Student: What surface of the target does this binder cover?

Tutor: A patch on the DUF523 domain-containing protein from Victivallis, where hydrophobic side chains and exposed loop backbone lie between charged helices. All structures and effects on binding here are computational judgments drawn from predicted interfaces, not measurements.

Student: The target sequence is: MSRPRFGISRCLLGECVRYDGRHKLDPYLRDQLGRLVEWVPVCPEVECGLSVPREPIRLVGEQLETVETRRDLTARMEEFCRRRAEELAELELAGFIFKSKSPSCGLSGVGIFDAAGNRVGEGRGCFAAAWLRRFPGFVVVEAEALREPGARRELERRIEELSK

The starting minibinder, 68 residues long, is: GRLELEALGGRAEVAARKYEEMRRAVQSGGVTTEERRAAERHAYKLRKMQVRYRRLKRRVEAEERRRR

In silico complex, binder last:
């Protein structure tokens, strides 16, 4: 019985792919949950062609922009998301663990800004949105939700049930 | 071959209809934890069948093109 495959935001596994060259290693995900699943790491920002380090990005209206220089990255990210979703469709993924608050990977509560730099709403990261459109009904979880031990136990049960 | 592809497609169609029923029940609420987990297992099974179907379809169609 092979372990089910889960997508995961790459920085959560300790890879230094964040805009500032750091990571957000989550030892529970790497060391404990990683025994139950086969990880498929994804970093939309790096994979769509952005460097490390790089200028941070944010959602401005319906667009994805660099924060200081206001470069519009929407088309690049949308093209990546479309291509990557087709690649991932071939891997029999059971779900995805998303990095919280990310303008690419955040599932909810991602800030949306106006042209003046004011936060005017909340939305979903570009890749997370594309994922949910392509893969409705699968397991998706934000990493921050897994700070609660009960949420961890419930997710572990859901994953083990997939193996039956 | 072509018969194998059609058989797998038929099984995937049956599974998809069953999943849709389960999904609607979960969306409506009032389901147990076990019912939600069953829907998740079925969705995963369906996804695997769909991947196998697409891969087989590509192979069968390539073989048919080469024979023509």
């Amino acid at each position: 019985m092979s372990r089910p495959r889960f997508g995961i935001s790459r920085c959560l596994l300790g890879e230094c792919v964040r805009y500032d060259g750091r990571h957000k290693l989550d030892p529970y995900l790497r060391d404990q949950l990683g025994r139950l699943v086969e990880w498929v790491p994804v970093c939309p920002e790096v994979e769509c062609g952005l460097s490390v380090p790089r200028e941070p990005i944010r959602l401005v209206g319906e667009q994805l922009e660099t924060v200081e220089t206001r470069r519009d990255l929407t088309a690049r990210m949308e093209e990546f998301c479309r291509r990557r979703a087709e690649e991932l469709a071939e891997l029999e993924l059971a779900g995805f663990i998303f990095k919280s608050k990310s303008p690419s990977c955040g599932l909810s509560g991602v800030g949306i800004f106006d042209a003046a730099g004011n936060r005017v709403g909340e939305g979903r990261g570009c890749f997370a949105a594309a994922w949910l459109r392509r893969f409705p009904g699968f397991v998706v979880v934000e990493a921050e939700a897994l700070r609660e031990p009960g949420a961890r136990r419930e997710l572990e049960r859901r994953i083990e049930e997939l193996s039956k | 071959g072509r018969l194998e592809l059609e058989a797998l497609g038929g099984r995937a169609e049956v599974a998809a209809r069953k999943y849709e029923e389960m999904r609607r029940a979960v969306q409506s609420g009032g389901v147990t934890t076990e019912e939600r987990r069953a829907a998740e297992r079925h969705a995963y099974k369906l996804r695997k069948m769909q991947v196998r179907y697409r891969r087989l379809k590509r192979r069968v169609e390539a073989e048919e093109r080469r024979r023509r």

In the binder's second helix, Arg37 forms a salt bridge with target Glu154 and lies against target Arg157 and Glu161. Is weaker binding predicted with p.Arg37Ala?

Tutor: No, comparable binding is predicted. Alanine touches only Glu161. Losing the bridge may be offset by removing a positive charge beside Arg157. The start remains the template, meaning the best design so far, on which each trial builds.

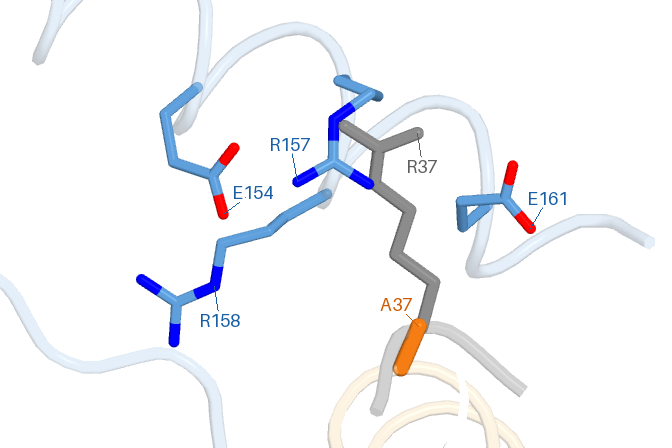
Swap p.Arg37Ala, old side chain gray and new orange, with target Glu154, Arg157, Arg158 and Glu161 in blue. These views use one predicted model apiece and draw its polar contacts as dashes; the description keeps to bonds found in a majority of the models.

Student: Classify p.Arg37Tyr, at that same spot: enhancing, neutral or detrimental?

Tutor: Strongly enhancing, in the prediction. Tyrosine hydrogen-bonds to target Glu154 and rests against Arg157, Arg158 and Glu161. Its ring probably supplies packing that alanine cannot, without arginine's repulsion. This becomes the template.

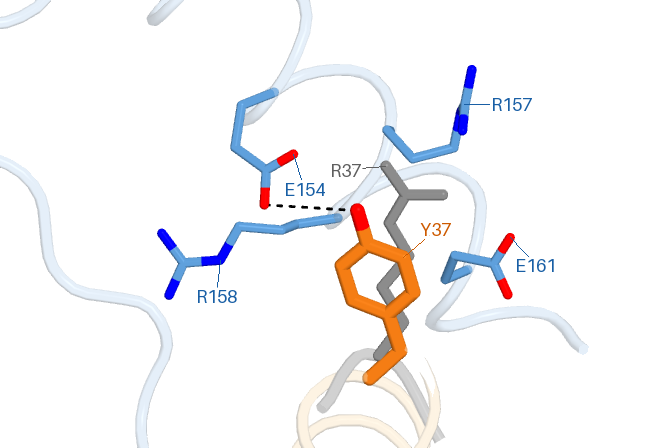
Swap p.Arg37Tyr beside target Glu154, Arg157, Arg158 and Glu161.

Student: One turn along, binder Glu40 touches target Val139 and pairs with Arg158. Is p.Glu40Gln bad news for binding?

Tutor: Yes, very bad news for predicted binding. Glutamine still touches Val139, reaches target Leu162 and hydrogen-bonds to Arg158, but neutral bonds apparently cannot replace the salt bridge.

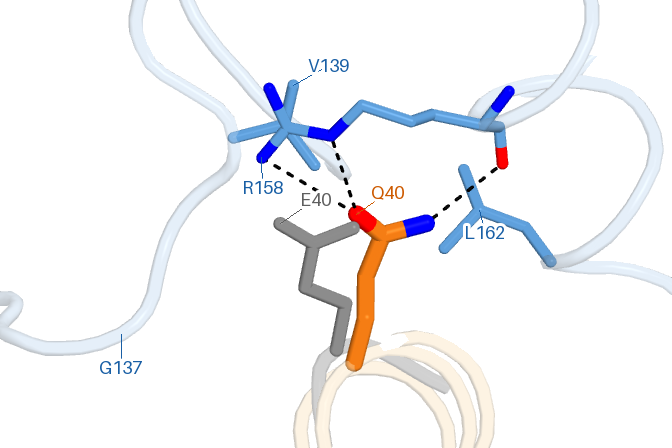
Swap p.Glu40Gln with target Val139, Arg158 and Leu162.

Student: Binder Tyr19, in the first helix, touches target Gly137. Binder Arg47, in the second, meets target Phe138 and bonds to Leu93's backbone. Is it correct that p.Tyr19His/p.Arg47Asn outperforms the template?

Tutor: Yes, it is predicted to, and both swaps enter the template. Histidine bonds to the backbone of target Pro136, while asparagine keeps both of arginine's contacts. Compact polar groups may suit these loops, though neither swap can be credited alone.

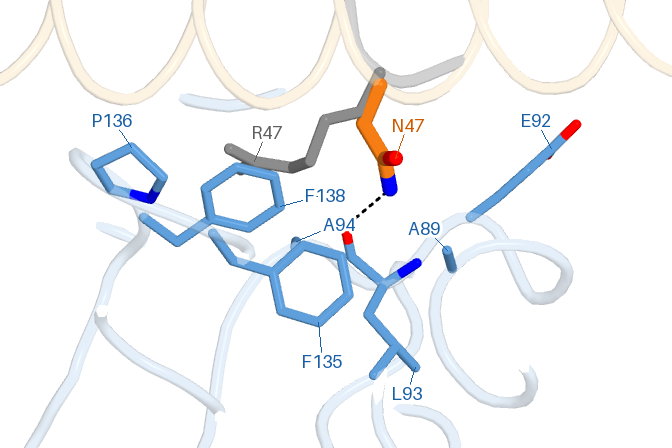
Swap p.Arg47Asn near target Leu93 and Phe138.

Student: Binder Glu40 pairs with target Arg158, and binder Arg58, far along the second helix, with target Glu90. Would binding be better or worse after p.Glu40Trp/p.Arg58Asn?

Tutor: Much worse, as modelled. Tryptophan reaches hydrophobic target residues including Phe6, Ile159 and Leu162, but both bridges vanish, as does binder Tyr37's bond to target Glu154. The added bulk may disturb neighbouring polar contacts.

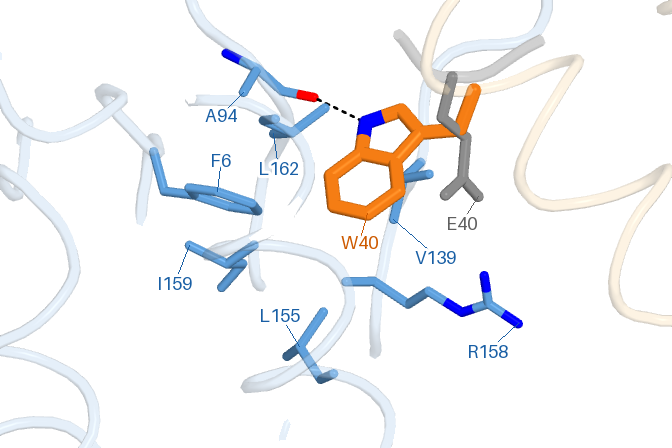
Swap p.Glu40Trp among target Phe6, Val139, Arg158, Ile159 and Leu162.

Student: Binder His19 and Tyr37 bond to target Pro136 and Glu154, respectively. Tell me what p.His19Tyr/p.Tyr37Arg does to affinity.

Tutor: It sharply lowers predicted affinity. Tyr19 still bonds to the target's loop backbone, while Arg37 again sets a positive charge beside target Arg157. That repulsion plausibly contributes, given the earlier comparison at 37.

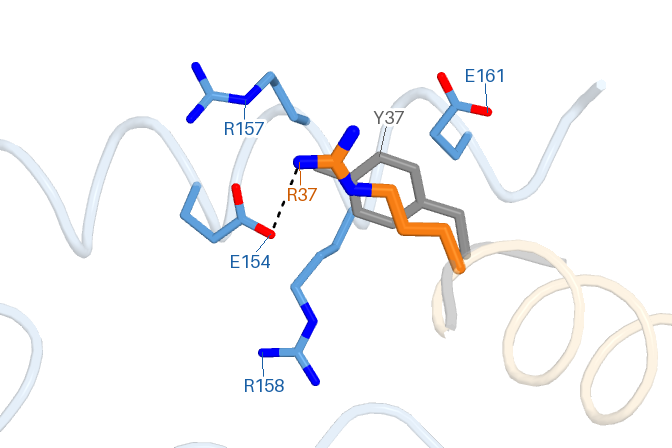
Swap p.Tyr37Arg facing target Glu154, Arg157, Arg158 and Glu161.

Student: Binder Arg41 bridges to target Glu161 and touches Leu162 and Lys164, next to binder Tyr37's patch. Would one expect p.Tyr37Asn/p.Arg41Tyr to bind less well?

Tutor: Yes, far weaker binding is expected. The variant has no reliable placement, so its contacts are unknown. Losing the ring at 37 together with a salt bridge is a possible cause.

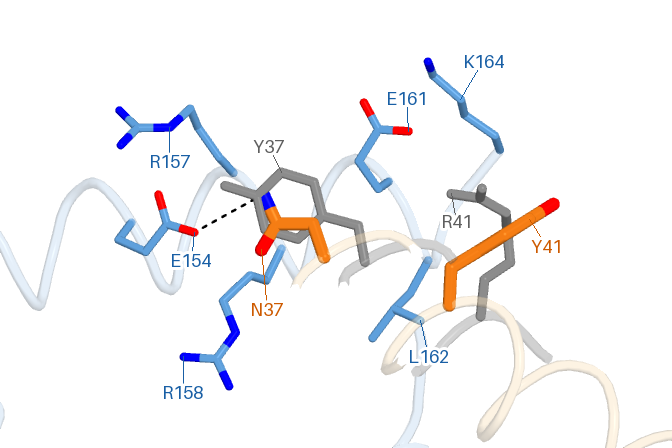
Swaps p.Tyr37Asn/p.Arg41Tyr with target Glu154, Glu161, Leu162 and Lys164.

Student: In the second helix, Ala39 grazes target Gly137 and Lys48 leans on target Glu92. How would you classify p.Ala39Asn/p.Lys48Asn?

Tutor: Detrimental to computed affinity. Both contacts persist, so they explain little, although removing a positive charge near Glu92 could matter.

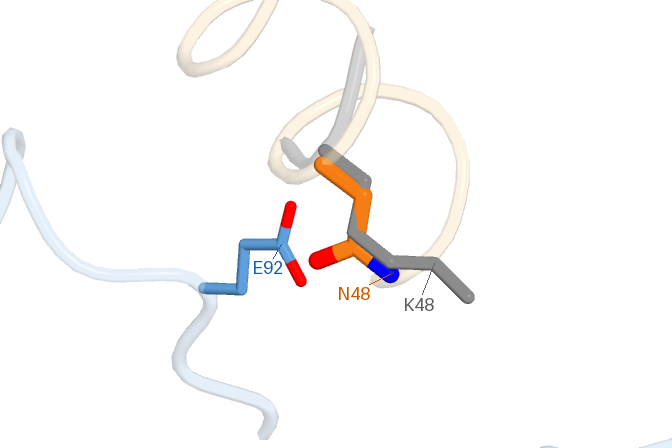
Swap p.Lys48Asn beside target Glu92.

Student: Midway along that helix, Tyr44 nestles among target Pro4, Leu93, Ala94 and Leu162. Is p.Tyr44Trp bad news?

Tutor: Yes, predicted binding falls steeply, and no dependable bound arrangement emerges. The larger ring may not fit this hydrophobic niche.

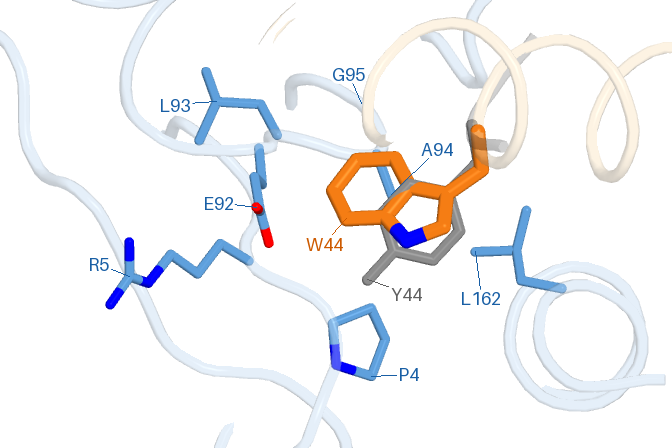
Swap p.Tyr44Trp, laid onto the earlier design's pose, near target Pro4, Leu93, Ala94 and Leu162.

Student: Leu3, in the binder's first helix, has no lasting target contact, while Val51, in its second, touches target Glu90 and Glu92. Is it correct that p.Leu3Glu/p.Val51Ala beats the template?

Tutor: No, predicted performance is on par, so the template stays. Glu3 finds no partner, alanine retains Glu92, and binder Arg55 gains a bridge to Glu92, perhaps compensating for lost packing.

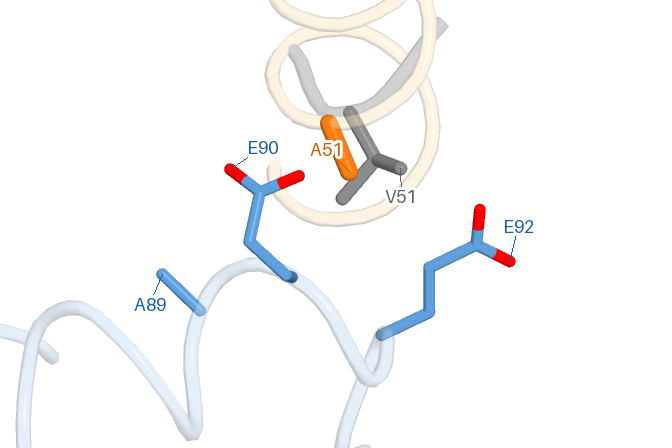
Swap p.Val51Ala near target Ala89, Glu90 and Glu92.

Student: Binder Tyr37 and Glu40 both engage target Arg158. Would binding be better or worse after p.Tyr37Lys/p.Glu40Trp?

Tutor: Far worse, the prediction suggests, with no trustworthy pose to inspect. Adding a positive charge and removing a negative one probably suits the target's arginines poorly.

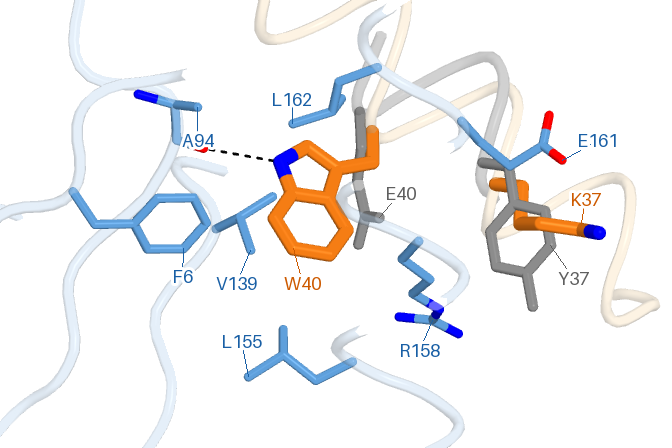
Swaps p.Tyr37Lys/p.Glu40Trp with target Val139, Arg158, Glu161 and Leu162.

Student: Binder Asn47 bonds to target Leu93's backbone, and binder Val51 rests on target Glu90 and Glu92. Tell me what p.Asn47Arg/p.Val51Tyr does to affinity.

Tutor: It greatly lowers modelled affinity. Tyrosine keeps valine's partners, but arginine trades Leu93's backbone for that of target Ala89 and approaches target Arg134. Repulsion or crowding could be responsible.

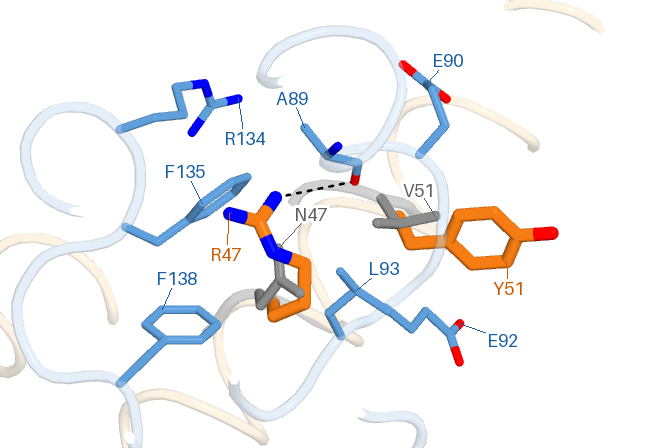
Swaps p.Asn47Arg/p.Val51Tyr near target Ala89, Glu90, Glu92, Leu93 and Arg134.

Student: Binder His19 bonds to target Pro136's backbone. Is weaker binding expected with p.His19Trp?

Tutor: Yes, weaker binding is predicted. Tryptophan lies against target Pro136 and Gly137 without that hydrogen bond, suggesting that this loop rewards a polar partner over bulk.

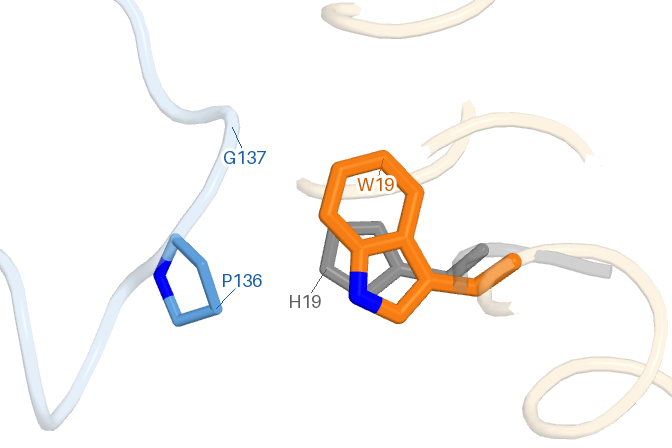
Swap p.His19Trp beside target Pro136 and Gly137.

Student: Binder Arg58 pairs with target Glu90. Is p.Arg58Lys enhancing, neutral or detrimental?

Tutor: Neutral, as computed, and the template keeps arginine. Lysine makes no persistent contact, so this peripheral bridge seems dispensable.

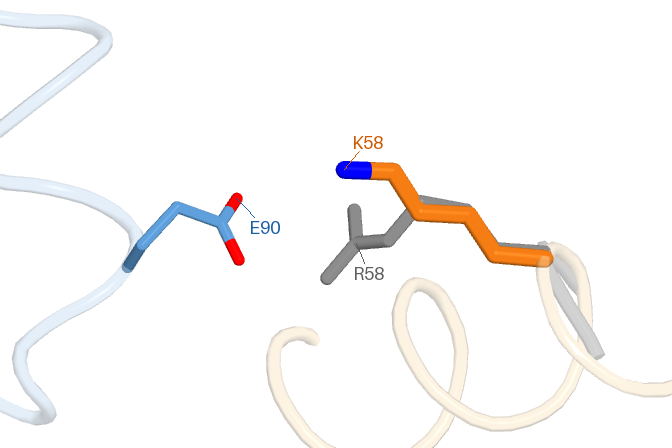
Swap p.Arg58Lys near target Glu90.

Student: Binder Tyr37 and Arg41 both contact target Glu161. Is p.Tyr37Arg/p.Arg41Asp bad news?

Tutor: Yes, a large loss is predicted. Arg37 bridges to target Glu154 but sits near Arg157 and Arg158, while Asp41 hardly reaches Glu161. Both now face like charges, which probably repel them.

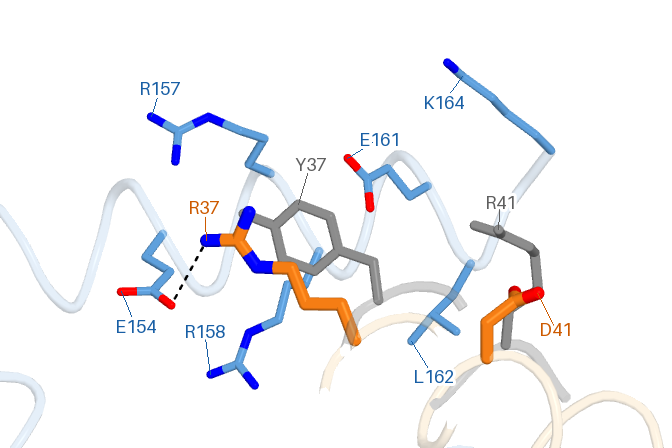
Swaps p.Tyr37Arg/p.Arg41Asp facing target Glu154, Arg157, Arg158 and Glu161.

Student: Gly9, in the binder's first helix, has no regular target partner. Is it correct that p.Gly9Ala outperforms the template?

Tutor: No, they are predicted to be level, and glycine stays. Alanine generally favors helices, but it gains no contact here. Elsewhere, binder Arg36 loses both its bridge to target Glu154 and its proximity to Arg158.

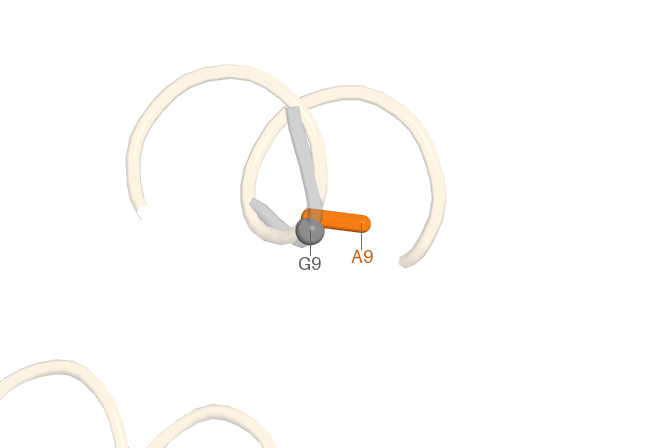
Swap p.Gly9Ala, with no target residue close enough to draw.

Student: In the template, that second-helix Arg36 still has both neighbours. Would binding be better or worse after p.Arg36Tyr?

Tutor: Worse, by prediction. Tyrosine only brushes target Arg158 and gives up the Glu154 bridge. That may contribute, though the previous trial loses the bridge without evident cost.

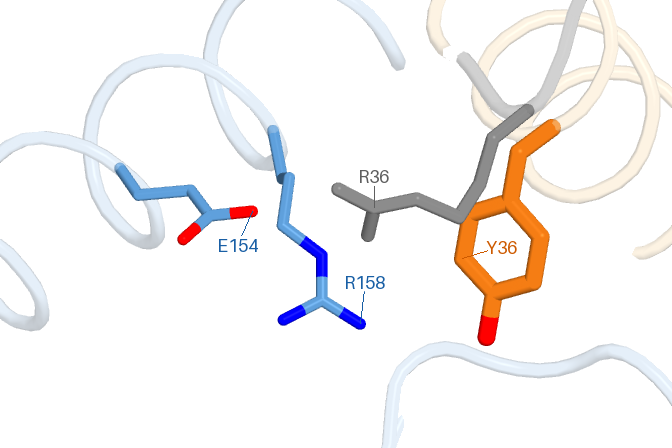
Swap p.Arg36Tyr near target Glu154 and Arg158.

Student: Binder Asn47 touches target Phe138 as well as bonding to Leu93. What does p.Asn47Leu do to affinity?

Tutor: It lowers expected affinity drastically, leaving the binder's placement uncertain. Leucine is similar in size, but its side chain cannot hydrogen-bond, a likely handicap against exposed backbone.

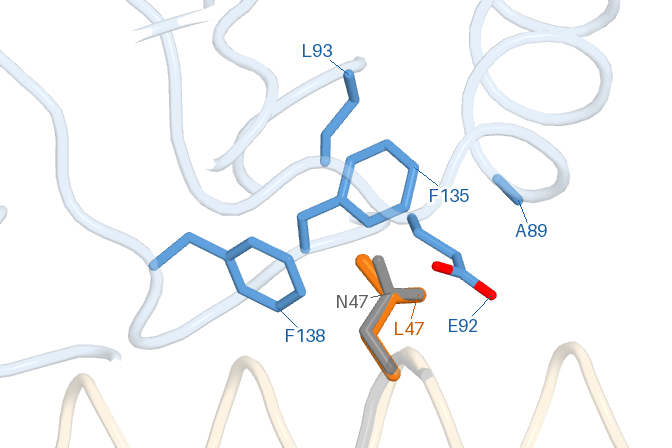
Swap p.Asn47Leu, laid onto the earlier design's pose, near target Leu93 and Phe138.

Student: Binder Tyr37 and Asn47 bond to target Glu154 and Leu93, respectively. Would one expect p.Tyr37His/p.Asn47Val to bind less well?

Tutor: Yes, much weaker binding is expected. Histidine touches target Arg158 and Glu161, and valine touches target Glu92 and Phe138, but both hydrogen bonds disappear. Packing alone seems insufficient, though each swap's share is unclear.

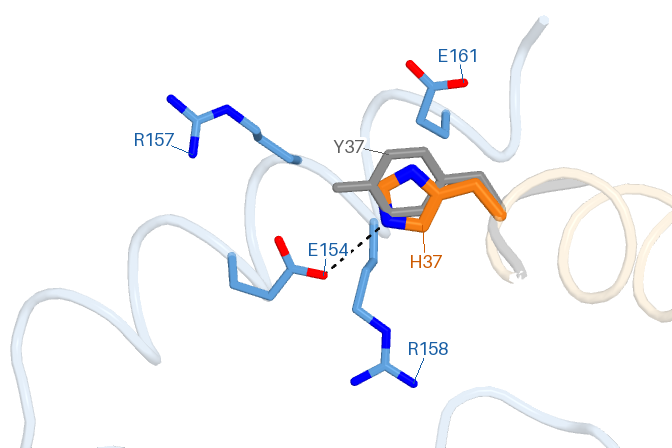
Swap p.Tyr37His beside target Glu154, Arg157, Arg158 and Glu161.

Student: Which design comes out best overall?

Tutor: The template carrying p.Tyr19His/p.Arg37Tyr/p.Arg47Asn, predicted to bind far better than the start. Its sequence is: GRLELEALGGRAEVAARKHEEMRRAVQSGGVTTEERYAAERHAYKLNKMQVRYRRLKRRVEAEERRRR

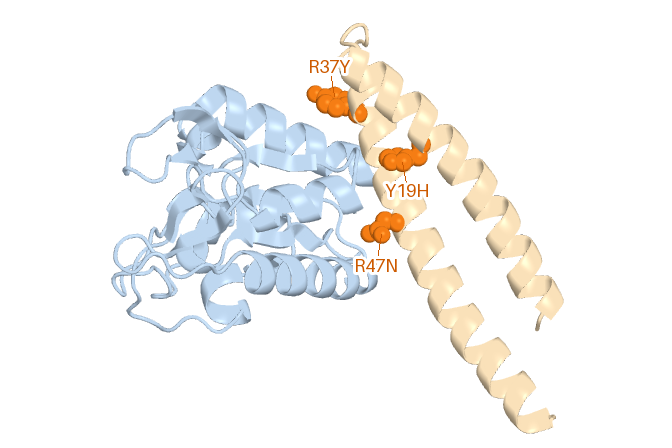
The final complex, target pale blue and binder pale orange, with side chains that differ from the start as orange spheres.

Student: What does this target want from a binder?

Tutor: The predictions favor a second helix that combines packing with well-placed polar groups. Binder position 37 is best served by tyrosine, an uncharged ring that lies across target Arg157 and Arg158 while bonding to Glu154. Position 40 wants a negative charge for target Arg158, and 44 prefers tyrosine to bulkier tryptophan. Binder Asn47 and, from the first helix, His19 offer hydrogen bonds to the target's loop backbone. Arginine is favored at 36, and positive residues probably help at 41 and 48, though those two change only in paired swaps.

Binder positions 3, 9, 51 and 58 look more tolerant, at least of glutamate, alanine, alanine and lysine, respectively. The predictions argue against positive charge at 37, losing the acid at 40, purely hydrophobic side chains at 47, and tryptophan at 19, 40 or 44, even where it adds contacts.